The starting design is a nanobody directed at a DUF1858 domain-containing protein from Candidatus Schekmanbacteria.

Starting design: EVQLVESGGGLVQTGDSLRLSCAASGSGLNIYIAAWFRQAPGKQRELVARVDINGNTRYADFAKVRFTISRDTAKQTVYLQMSSLRPEDTAVYYCAVRTSYGPYWGQGTQVTVSS

Target: MPGQINKDMLIGDIIKLYPKAKEIIEKYFWEGCFTCPGINIESLSFGANIHGIDVNKIVNEINSKVKS

Modelled complex:
């Protein structure tokens, strides 16, 4: 089974494992956030915090979508 | 190497204003989002305000009226203007940036508001 993602993984690594996570992250952050090259080397928790978003919501949504 | 240096904190009285600064060192650095966070003793770190590369700002509810975030791109510096300070604003204030080279945090600057 594919592994679950967690808040401490780099966003770039999450997207390598699960390309559809990109849409989910853009929904929570903002459309076009991936124009910043540095987003791929920040943790999901950093990104969620800087956007003022509960990282657990993003983690749960991604993990639910990749399991199905 | 990128370093963030916060300054402008200190001890002030209720109703006072302070301006915090966060200067980023390093050349060729694009700051896509700059933000201020704060953490009071025993509490979780919380977002105060952020500004993106286009100048769009967003504030936590407690900050919307009293605080203003701004940036000077030429100096690679981000500011937080705080007015009408209250004792509950007492916290360590951290700047954080999303850059083309990844995320960076400052060491923090103490703001103490006495009654």

Numbering runs sequentially along each chain, not by an antibody scheme. All structures and binding outcomes are computer predictions, based on a model's assessment of the interface rather than measurement.

In the binder's CDR3 loop, Arg98 forms a salt bridge with target Glu42, hydrogen-bonds to His51 and lies against Cys36 and Ile50. Binder Ile33, Ala35 and Phe37 gather around target Ile50, while binder Ala96, Pro103 and Trp105 meet target Phe46. In CDR1, Tyr32 covers target Cys36 and Pro37.

Problem: How do the CDR3 substitutions T99K and Y101D affect the starting design?

Solution: Predicted binding is greatly reduced. Both original residues only graze the target near Gly38, yet the variant cannot be reliably placed. The new charges may be poorly accommodated there.

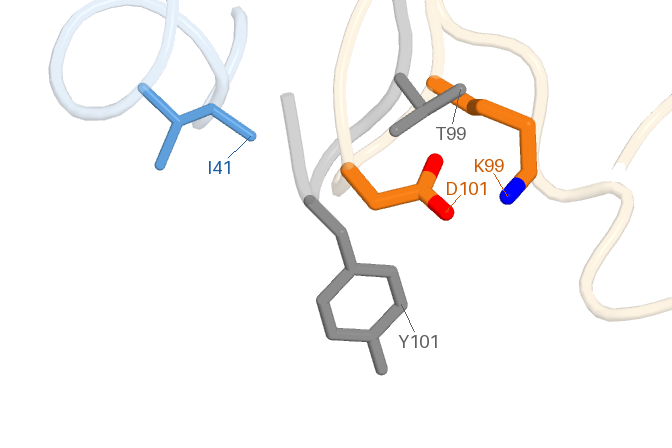
T99K and Y101D near target Ile41, with old side chains gray, new ones orange and target residues blue. In every panel, a dashed line is a polar contact in that particular model; the description keeps to bonds found in a majority of the models.

Problem: What follows from combining A35I, R50V and G102H?

Solution: The variant is expected to be a much weaker binder, and its position is uncertain. Isoleucine may crowd target Ile50 where alanine fitted, and valine cannot reproduce binder Arg50's hydrogen bond to the target His51 backbone.

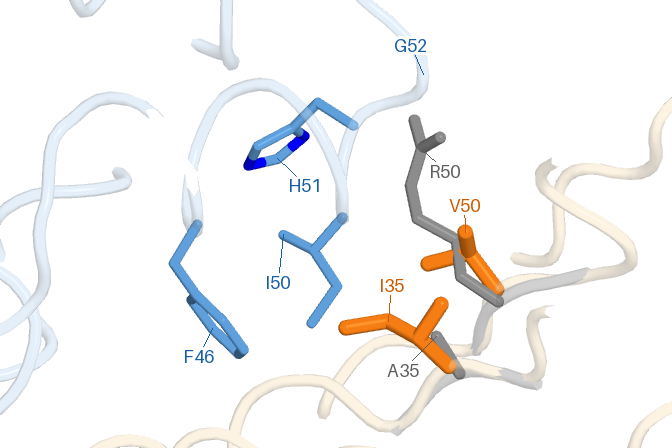
A35I and R50V laid onto the earlier pose, beside target Ile50 and His51.

Problem: How does CDR1 respond to Y32N with A35L?

Solution: The pair is predicted to be strongly deleterious, leaving no dependable binding geometry. Asparagine removes the ring covering target Cys36 and Pro37, while leucine adds bulk beside target Ile50. Either could be responsible.

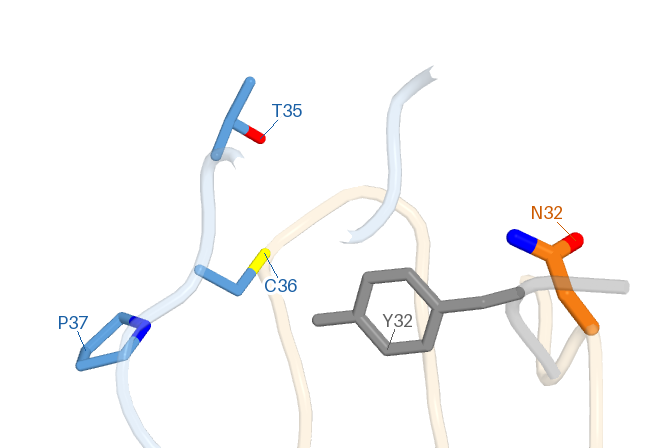
Y32N beside target Thr35, Cys36 and Pro37.

Problem: What happens with V97S and R98G in CDR3?

Solution: This variant is far inferior by the score and has no settled placement. Binder Val97 makes little contact, so the likelier cause is losing Arg98's bonds to target Glu42 and His51.

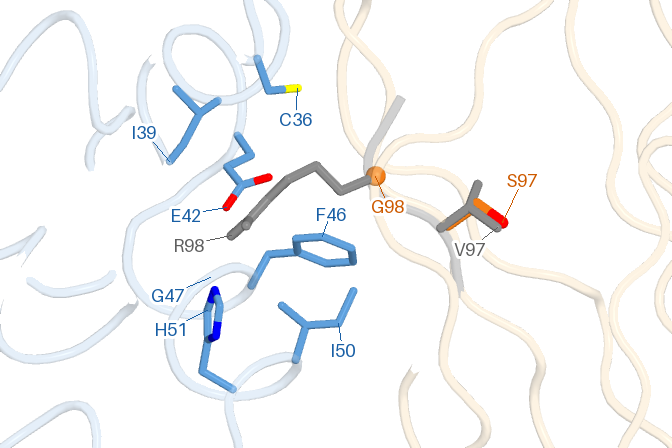
V97S and R98G laid onto the earlier pose, near target Glu42, Phe46 and His51.

Problem: How do Y32E, R50Y and Y101I, one in each CDR, fare?

Solution: Predicted binding is sharply reduced, and the complex is uncertain. Glutamate may suit the nonpolar target Cys36 and Pro37 poorly, although its effect cannot be separated from the other substitutions.

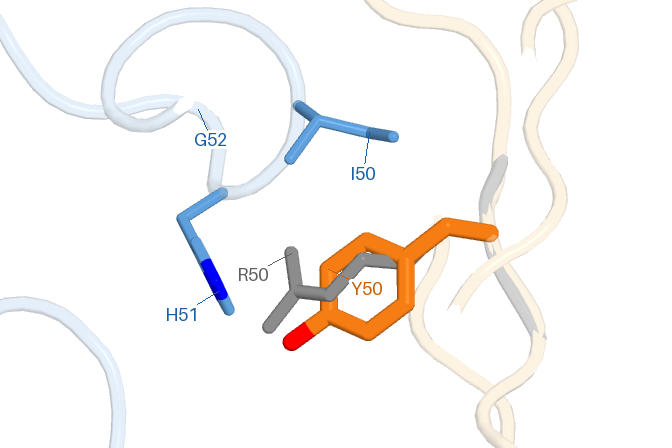
R50Y laid onto the earlier pose, beside target Ile50, His51 and Gly52.

Problem: What is the effect of Y32P with G102I?

Solution: A much weaker binder is expected, with no clear orientation. Proline removes the aromatic contact with target Pro37, and isoleucine adds bulk near target Gly38 and Ile41. Both may also restrict loop shape.

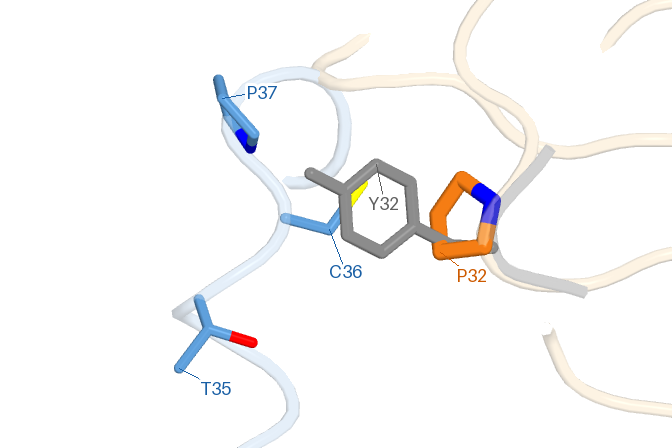
Y32P laid onto the earlier pose, beside target Cys36 and Pro37.

Problem: How does a variant carrying N56R and Y101R compare?

Solution: Predicted binding is improved, and this becomes the running best. CDR2 position 56 has no consistent contact before or after, and Arg101 merely brushes target Ile41, as tyrosine did. These contacts do not explain the gain.

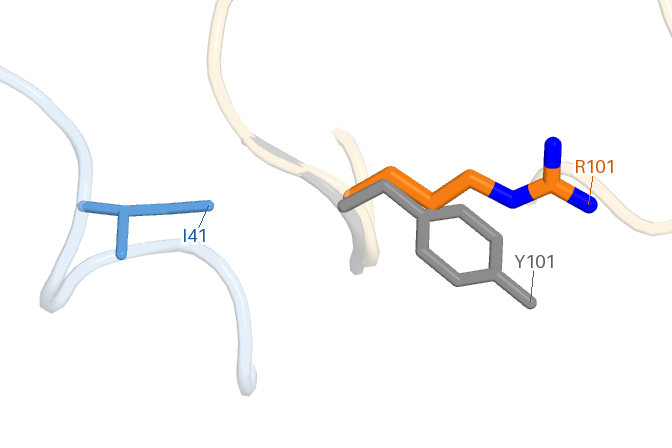
Y101R beside target Ile41.

Problem: What do I33L, I53R and R98Y do to this running best?

Solution: They are predicted to be highly deleterious, and no reliable complex emerges. Tyrosine cannot replace binder Arg98's salt bridge to target Glu42, and leucine may fit target Ile50 differently. Binder Ile53 has no regular contact to lose.

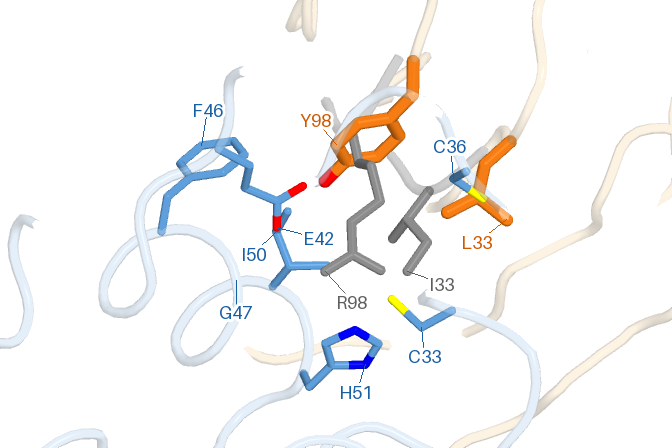
R98Y and I33L near target Glu42, Ile50 and His51.

Problem: How do Y32F and I33V in CDR1 fare?

Solution: The variant is inferior by the score. Phe32 still covers target Cys36 and Pro37, Val33 still meets target Ile50, and binder Phe37 gains contact with Ile50. The missing hydroxyl or shorter aliphatic chain may matter, but the contacts show no clear cause.

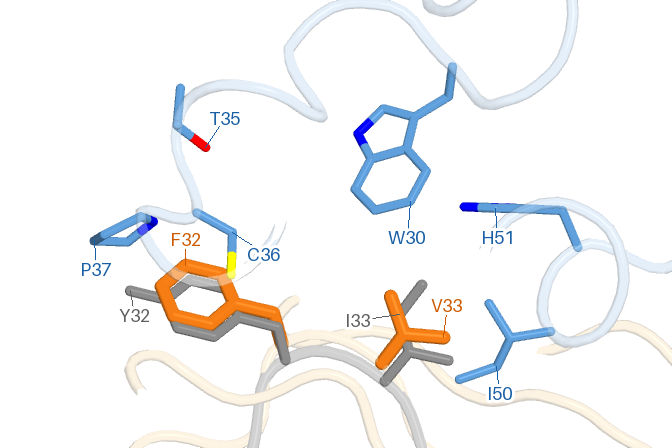
Y32F and I33V near target Cys36, Pro37 and Ile50.

Problem: What results from pairing R98G with G102P?

Solution: Predicted binding is greatly reduced, with the placement unresolved. Glycine removes the side chain that reaches target Cys36, Ile39, Glu42, Ile50 and His51, and proline may additionally distort CDR3.

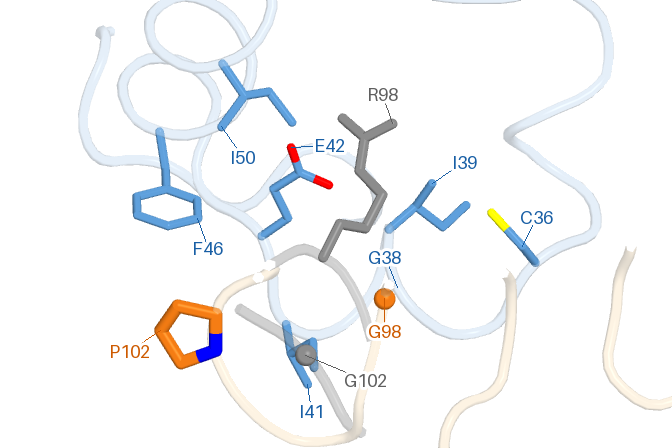
R98G and G102P near target Ile39, Ile41 and Glu42.

Problem: How do R50H and S100A affect the running best?

Solution: The variant is expected to be a far weaker binder and cannot be positioned with confidence. Histidine may not reach the target His51 backbone as arginine does. Binder Ser100 bonds to target Gly38 through its backbone, which alanine could in principle preserve.

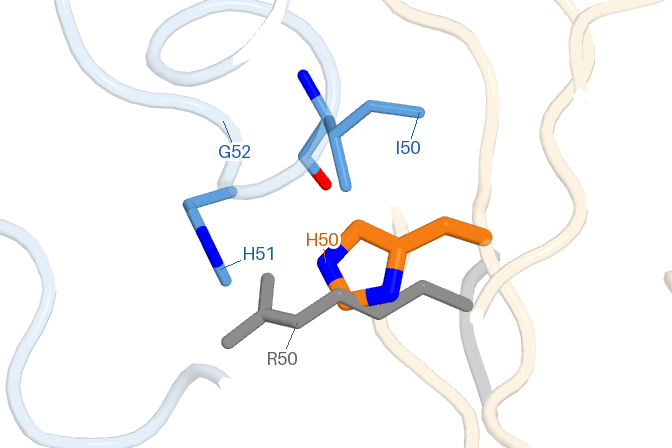
R50H beside target Ile50, His51 and Gly52.

Problem: What about the consecutive substitutions V97K, R98V and T99A?

Solution: Together they are predicted to be severely deleterious, leaving the binding mode unclear. Binder positions 97 and 99 only skim the target, so suspicion falls on Val98, which is short and cannot pair with target Glu42.

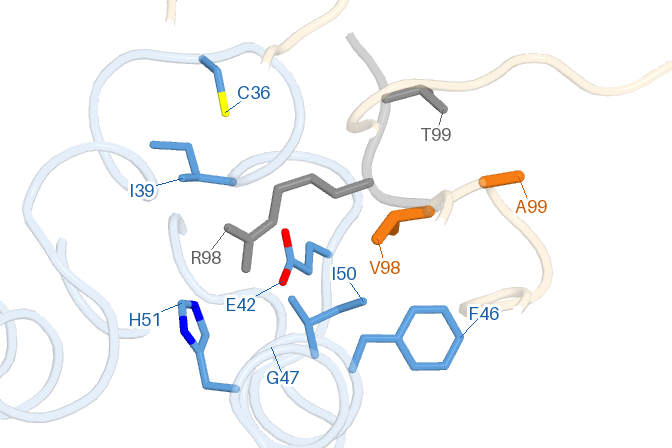
R98V and T99A near target Cys36, Glu42 and His51.

Problem: How does the combination I33Y, T99I and Y104F compare?

Solution: It is far inferior by the score, without a trustworthy fit. Tyrosine may be too large for binder Ile33's place against target Ile50, though the two CDR3 substitutions, at lightly contacting positions, could contribute.

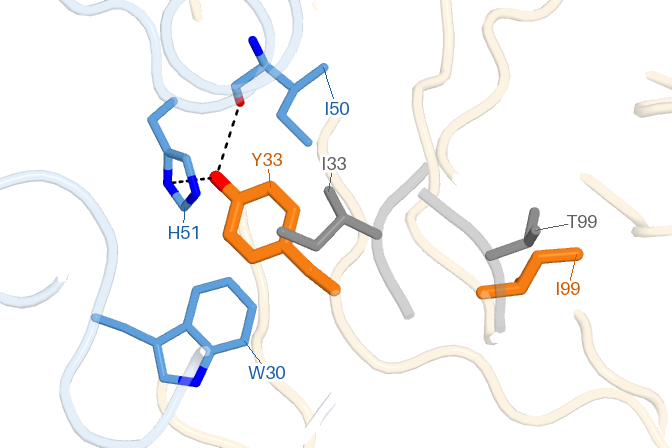
I33Y and T99I with target Trp30, Ile50 and His51.

Problem: What happens when CDR3 carries R98N, S100E and P103F?

Solution: Predicted binding is reduced by a wide margin, and the arrangement is uncertain. Losing arginine while adding glutamate may disfavor approach to target Glu42. Phenylalanine also replaces a compact proline lying against target Glu42 and Phe46.

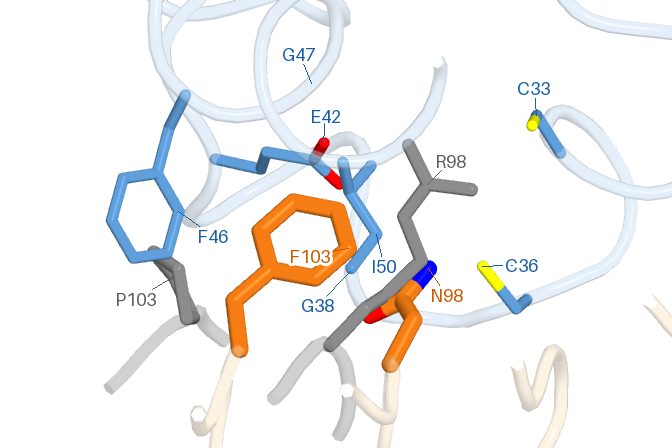
R98N and P103F near target Glu42, Phe46 and Ile50.

Problem: What is the effect of T57V with T99S?

Solution: The pair is predicted to be beneficial and joins the running best. CDR2 position 57 still lacks a stable contact, and Ser99 grazes target Cys36 and Gly38 as threonine did. Binder Pro103 gains contact with target Ile41, perhaps through a small CDR3 adjustment.

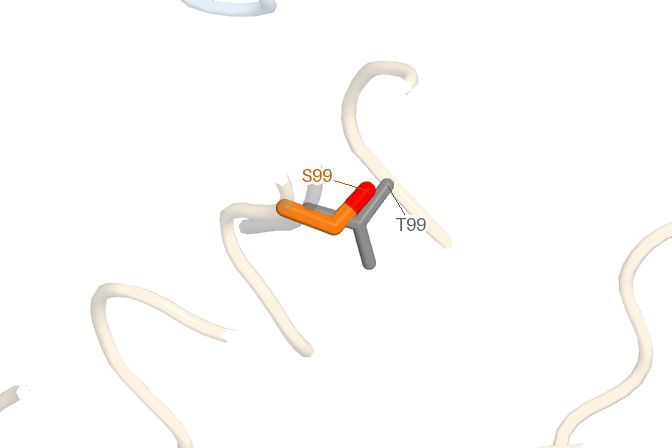
T99S, with no target residue close enough to be drawn.

Problem: How do N30R, R50S and S100N fare on that background?

Solution: The variant is expected to be a stronger binder and becomes the running best. Ser50 gives up the hydrogen bond to target His51, Asn100 keeps target Pro37 but loses the backbone bond to Gly38, and Arg30 finds no lasting partner. However, binder Ile33 and Asp52 now meet target Trp30, and binder Phe37 gains target Ile50. The small serine may make room for this packing, though no variant isolates it.

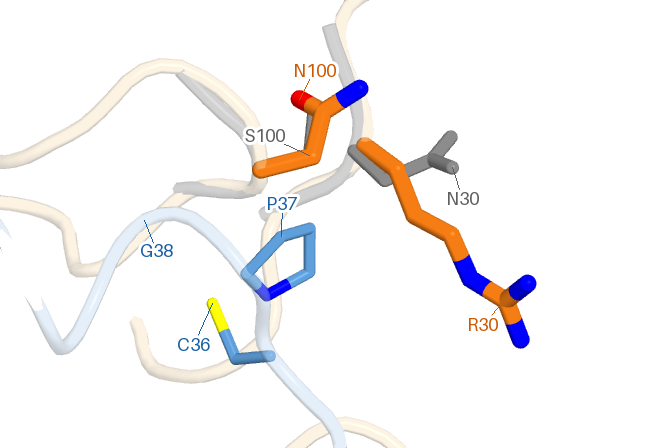
S100N and N30R with target Cys36, Pro37 and Gly38.

Problem: What do A35S and V51M do?

Solution: Predicted binding is essentially unchanged, so neither is kept. Ser35 rests against target Ile50 as alanine did, and Met51, like valine, only brushes target Trp30. Binder Arg58 loses its packing against target His51 without evident net cost.

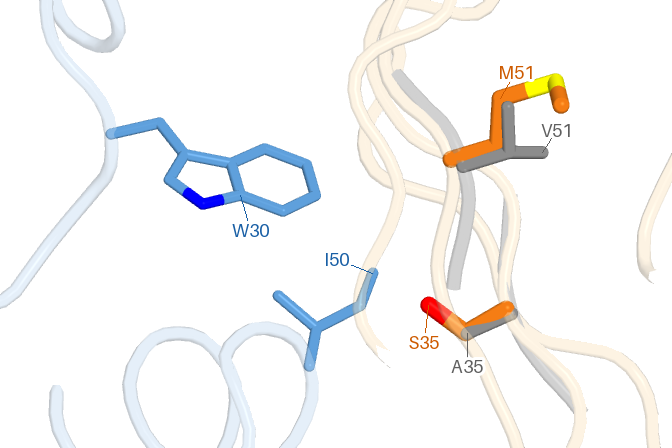
A35S and V51M near target Trp30 and Ile50.

The best design overall carries N30R, R50S, N56R, T57V, T99S, S100N and Y101R. It is far superior to the start by the score, with a confidently modelled interface.

Final design: EVQLVESGGGLVQTGDSLRLSCAASGSGLRIYIAAWFRQAPGKQRELVASVDINGRVRYADFAKVRFTISRDTAKQTVYLQMSSLRPEDTAVYYCAVRSNRGPYWGQGTQVTVSS

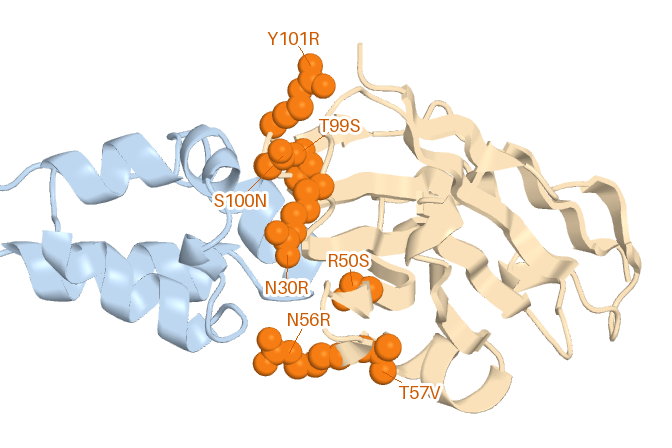
The final complex, with the target pale blue, the binder pale orange and side chains that differ from the start as orange spheres.

Against this target, the predictions favor arginine at binder position 98, where it pairs with target Glu42, bonds to His51 and packs against nonpolar neighbors. Every variant replacing it fares far worse, although each has other substitutions too. They also favor nonpolar cover: binder Tyr32 over target Cys36 and Pro37, binder Ile33, Phe37 and a small residue at 35 around target Ile50, and binder Ala96, Pro103 and Trp105 around target Phe46.

Target Trp30 offers further packing, supplied in the final design by binder Ile33, Asp52, Arg56 and Arg58. The two arginines also hydrogen-bond to the backbones of target Glu31 and His51, respectively. Binder Arg50 is replaceable, but of the alternatives tried, only serine appears in an improved variant.

The combined substitutions argue against bulk at binder positions 35 and 103, replacing Tyr32, Ile33 or Gly102, and acidic residues at 32, 100 or 101, although none of these changes is tested alone.